Engineer: The target is a DprA winged helix domain-containing protein from unclassified Nitrospira.

Target sequence: MREHKPITGQILESLQGSSECEFETLVTRLPQFTWLELNAEVSRLSRLGEITITRGVGTYTIKSTAVPH

Starting minibinder sequence: SFAILFEFLKKMLSIIDEFIQAVSNGEEVTDEDVENLLEYLEQKLKKKVKSLEDPEERRRIYKSILKMFREMIKKIKKLMQ

The two are predicted to dock like this:
């Protein structure tokens, strides 16, 4: 079973320093993971309510739900 | 520069290939994942072509590459069933 917290934890840690970032920023910060791996985990975390995804035309921004205000 | 655009294309095609490989290997890839990929490709392409000096060239290159991306997305969707 390979559902380990390295990817989840690293994504959430990336969001702690800034309350939000664009998805491509995650891809740049976490080059050890592939685009699909990052997208799948971000989507999963959003479904669980741990992050919020904001979408616009050509824009895809991710924000930690744990950092309101 | 054309070299910058070429490197951009190589990166985007690599991501698309990852999706093709994942679907071909029977890995879980959802319609949402594919929609996210297309949105990402469009966003990155829009940003990349804005650095081009000529507005007509910018539009032509954008349309051409986006068409290629959409054709590849259709192939992914066909592989998904």
């Amino acid at each position: 079973m390979r559902e380990h917290k390295p990817i989840t934890g690293q994504i959430l840690e990336s969001l702690q320093g800034s309350s939000e970032c664009e998805f491509e920023t995650l891809v740049t910060r976490l080059p050890q993971f592939t685009w699909l791996e990052l997208n799948a985990e971000v989507s999963r975390l959003s479904r669980l309510g741990e992050i919020t995804i904001t979408r616009g035309v050509g824009t895809y921004t991710i924000k930690s739900t744990a950092v309101p205000h | 520069s054309f070299a910058i655009l070429f490197e951009f294309l190589k990166k985007m095609l690599s991501i698309i290939d990852e999706f093709i490989q994942a679907v071909s290997n029977g890995e879980e890839v959802t319609d949402e994942d594919v929609e996210n990929l297309l949105e990402y490709l469009e966003q990155k392409l829009k940003k990349k072509v804005k650095s081009l000096e000529d507005p007509e060239e910018r539009r032509r290159i954008y349309k051409s590459i986006l068409k290629m991306f959409r054709e590849m997305i259709k192939k992914i969707k066909k592989l998904m069933q």

Analyst: All structures and binding effects here are computed predictions, with no experimental test behind them.

Engineer: What does Q43→S do in the binder's second helix?

Analyst: Computed binding stays about the same, so the starting design remains the running best. Like glutamine, serine rests against target G58 and hydrogen-bonds to its backbone. A shorter polar side chain apparently serves equally well here.

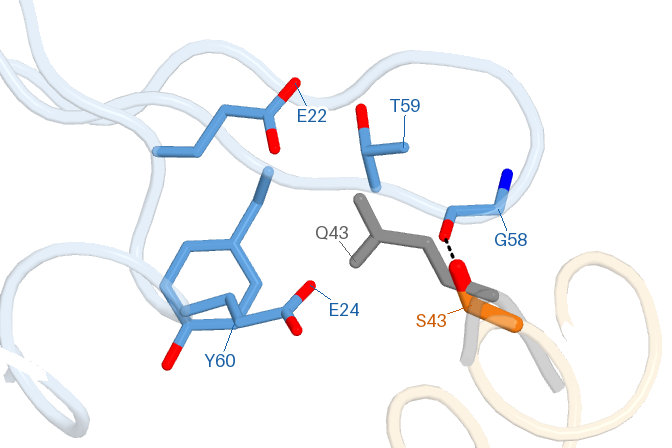
Q43→S is shown with the old side chain gray, the new one orange, and target residues including G58, T59 and Y60 blue. The close-ups each come from a single predicted structure, whose polar contacts are dashed; only those that persist from model to model count as bonds in the text.

Engineer: And E32→Q, on the same helix?

Analyst: Predicted affinity is essentially unchanged, and E32 stays. Its salt bridge with target R47 gives way to a glancing contact with target R55. Target E24 also trades contact with binder K44 for a hydrogen bond with binder Y40. The R47 bridge seems dispensable in this setting.

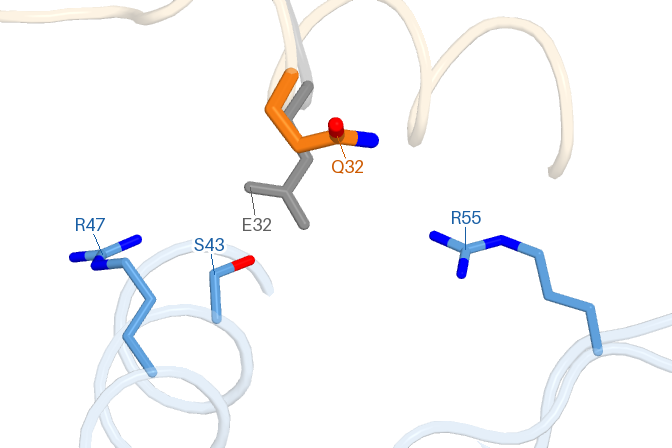
E32→Q is shown with target S43, R47 and R55.

Engineer: What about N36→D, one turn along?

Analyst: Computed binding goes up sharply, making this the running best. Asparagine hydrogen-bonds to target N39 and R55. Aspartate keeps the N39 bond, nestles against that residue and forms a salt bridge with R55, so complementary charge probably helps. Among nearby shifts, binder Y40 gains contact with target Y60, while binder E39 loses its own bridge to R55.

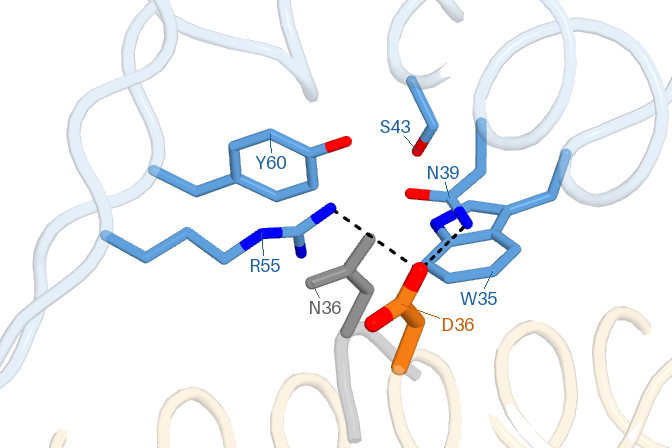
N36→D is shown with target W35, N39, S43, R55 and Y60.

Engineer: On the first helix, how does E18→S fare?

Analyst: It is predicted to bind about as tightly as the running best and is not kept. Glutamate touches target T34 and hydrogen-bonds to the backbone of target W35. Serine makes no lasting target contact, which suggests those interactions add little.

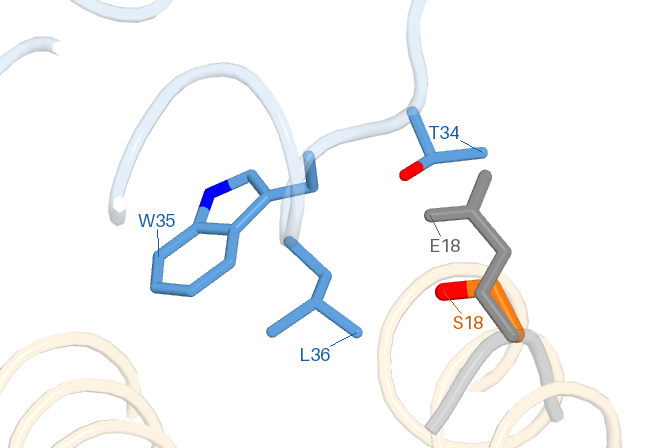
E18→S is shown with target T34, W35 and L36.

Engineer: And E18→D, which keeps the charge?

Analyst: Computed binding again holds level, so E18 stays. The shorter aspartate still reaches target T34 but loses the backbone bond to W35, consistent with a tolerant position.

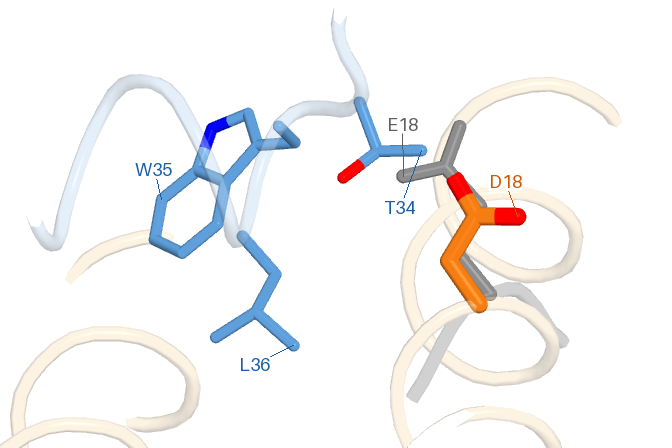
E18→D is shown with target T34, W35 and L36.

Engineer: What happens with K44→M in the second helix?

Analyst: This replacement is expected to enhance affinity, and it joins D36 in the running best. Lysine forms a salt bridge with target E24, whereas methionine lies against target G58. Glycine leaves that loop's backbone accessible, and covering it with a flexible nonpolar chain may be worth more than the charge pair.

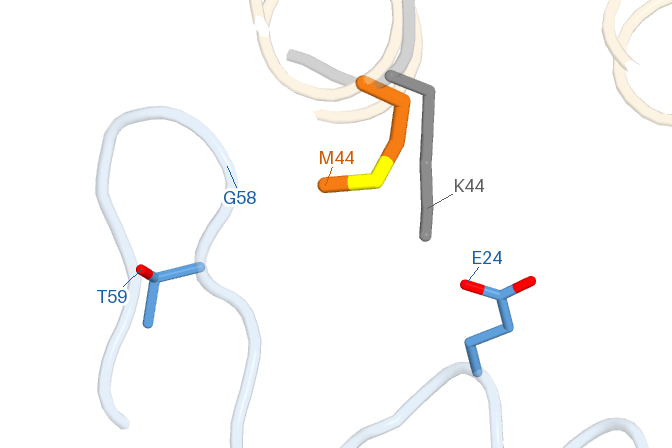
K44→M is shown with target E24, G58 and T59.

Engineer: With M44 in place, what does the reversal D36→N do?

Analyst: Computed binding goes down, so D36 stays. Both residues hydrogen-bond to target N39, and asparagine adds a bond to target R55 and contact with Y60. Binder Q43, however, loses its contacts with target G56 and V57. Aspartate has no R55 salt bridge in this running best, so its advantage may reflect broader electrostatic attraction rather than one fixed pair.

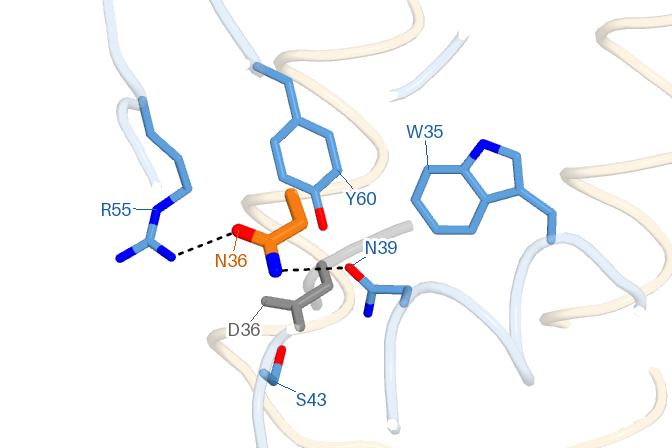
D36→N is shown with target W35, N39, S43, R55 and Y60.

Engineer: How about Q43→W?

Analyst: The variant is predicted to bind far more weakly and is set aside. Glutamine now lies along target G56 and V57, hydrogen-bonding to the V57 backbone. Tryptophan instead meets target R55, T59 and Y60 and bonds to the G56 backbone. Binder M44 and K46 lose their respective contacts with target G58 and V57, suggesting that the large ring disturbs the fit around this loop.

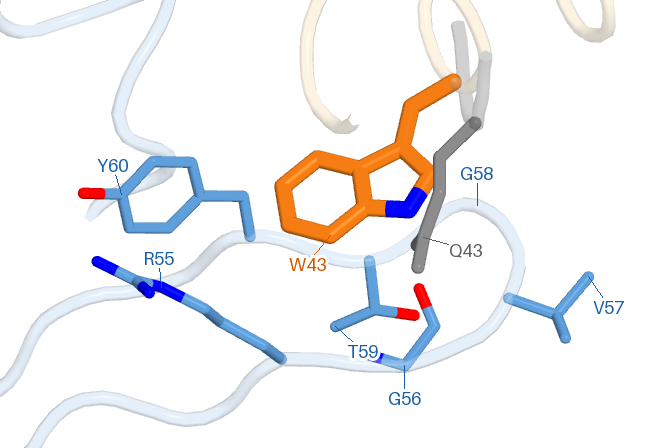
Q43→W is shown with target R55 through Y60.

Engineer: What does V23→A do in the first helix?

Analyst: Computed binding goes up, and A23 is carried forward with D36 and M44. Neither valine nor alanine makes sustained contact with the target, so the contacts do not explain the gain. Alanine's greater preference for helices is one possible reason.

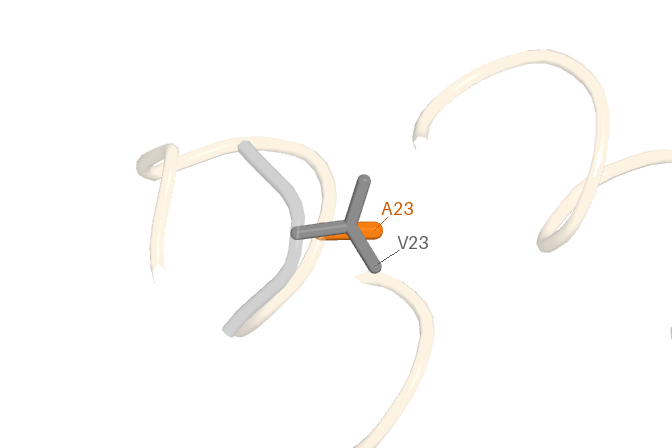
V23→A is shown with no target residue close enough to be drawn.

Engineer: And I15→W, on that same helix?

Analyst: It is expected to reduce affinity, so I15 stays. Isoleucine sits against target W35. Tryptophan retains that contact and reaches target E24 and V27, but binder E32 loses its bridge to target R47, and binder D36 and K47 lose packing against target N39 and V57. The extra bulk may shift how the binder sits.

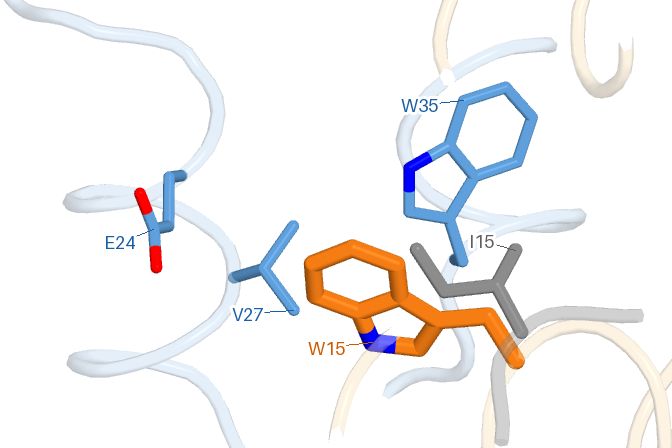
I15→W is shown with target E24, V27 and W35.

Engineer: What about Q43→I?

Analyst: This variant is predicted to bind more weakly and is not kept. Isoleucine contacts target G58, T59 and Y60, giving up glutamine's hydrogen bonds with the V57 and G58 backbone. Binder M44 and K46 also lose their contacts there. Taken with serine and tryptophan, this suggests that the position suits a slender polar side chain.

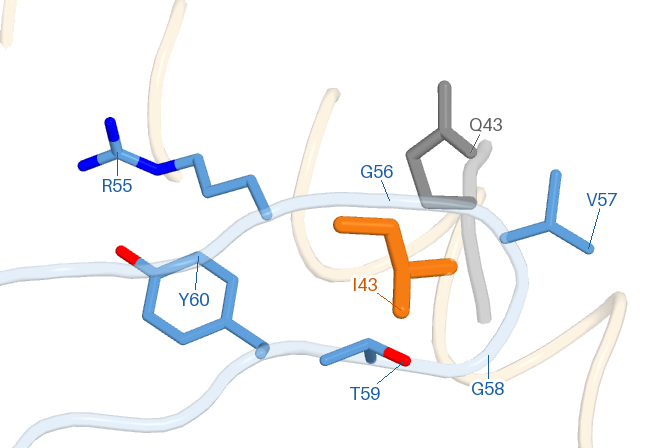
Q43→I is shown with target R55 through Y60.

Engineer: How does I15→M compare with the running best?

Analyst: Computed binding goes down steeply, and isoleucine remains. Methionine still touches target W35, and the lost contact between binder K47 and target V57 hardly explains so large a drop. Since tryptophan also fares worse, isoleucine's compact, branched shape may be what matters.

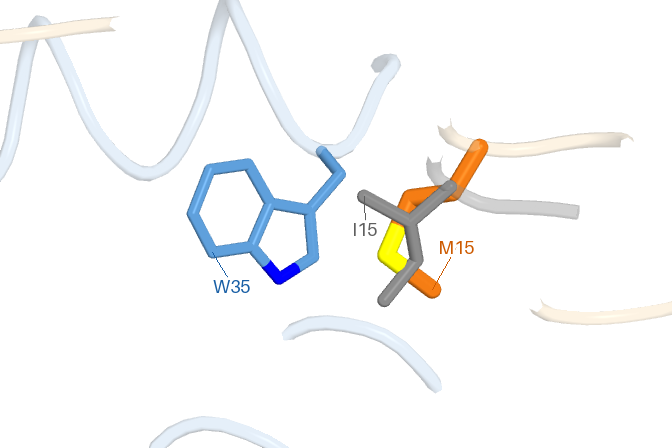
I15→M is shown with target W35.

Engineer: In the second helix, what does D33→Y do?

Analyst: It is expected to reduce affinity greatly, so D33 stays. Aspartate rests against target L36. With tyrosine, the binder cannot be placed reliably on the target, leaving its contacts unknown. Crowding against the target helix is only a possibility.

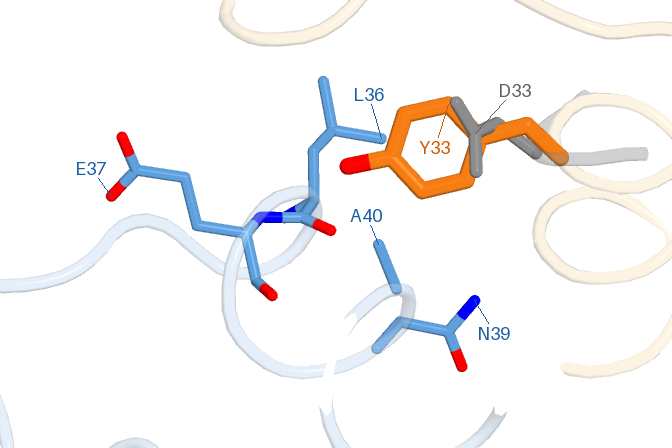
D33→Y is shown with target L36, E37, N39 and A40.

Engineer: And E39→D?

Analyst: Predicted affinity hardly moves, and the running best stands. Both acids only graze target R55, so shortening the side chain appears to sacrifice little.

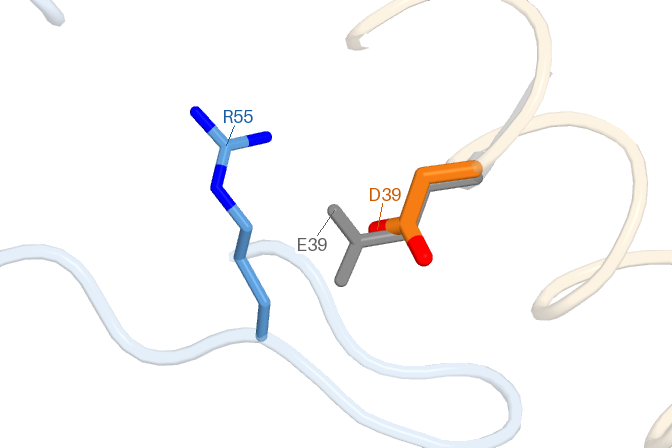
E39→D is shown with target R55.

Engineer: What about its neighbor, with Y40→M?

Analyst: The variant is predicted to bind much more weakly, so Y40 stays. Tyrosine spans target W35 and Y60, while methionine retains only W35. Binder E32 also loses its bridge to target R47, and binder Q43 shifts its hydrogen bonding from target V57 to G58. A broad ring probably fills the space between the target's aromatics better than a flexible chain.

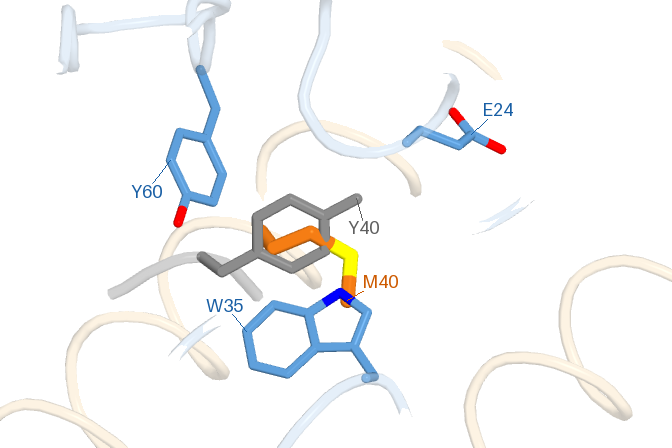
Y40→M is shown with target E24, W35 and Y60.

Engineer: How does E39→Y fare?

Analyst: Computed binding is about the same, and E39 is retained. Tyrosine lies against target R55, which glutamate only brushes, but the fuller contact brings no evident benefit.

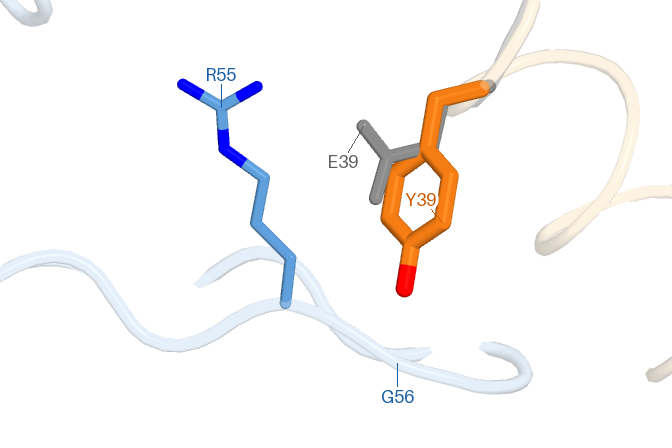
E39→Y is shown with target R55 and G56.

Engineer: Which design is best overall?

Analyst: The one carrying V23→A, N36→D and K44→M. It is predicted to bind far more tightly than the start, and its interface is modeled with confidence.

Final sequence: SFAILFEFLKKMLSIIDEFIQAASNGEEVTDEDVEDLLEYLEQMLKKKVKSLEDPEERRRIYKSILKMFREMIKKIKKLMQ

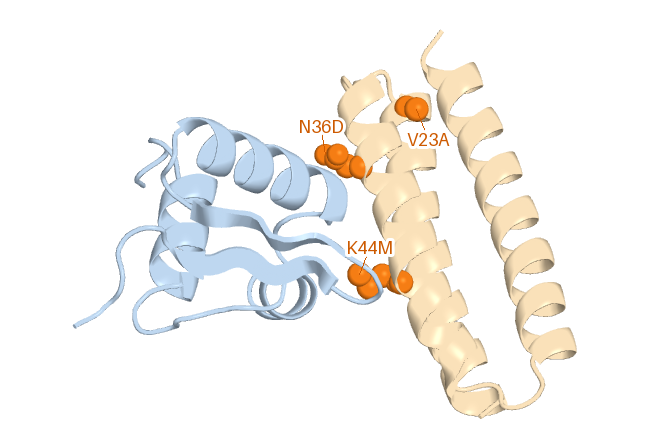
The final complex is shown with the target pale blue, the binder pale orange, and side chains that differ from the start as orange spheres.

Engineer: So what does this target want from a binder?

Analyst: The predictions favor a fitted hydrophobic patch around target W35, formed by binder I15, F19, L37 and Y40. Position 15 does best with compact, branched isoleucine, and position 40 with a ring that also reaches target Y60. The case for F19 and L37 rests on contacts alone.

They also favor aspartate at binder position 36, near target N39 and R55. Against the target's V57–G58 loop, the binder does well with polar glutamine or serine at 43 and methionine at 44. Away from the interface, alanine is preferred to valine at 23.

Binder positions 18, 32 and 39 tolerate the replacements tried. The predictions argue against tryptophan or methionine at 15, tyrosine at 33, asparagine at 36, methionine at 40, and bulky hydrophobic residues at 43, even where these reach new parts of the target.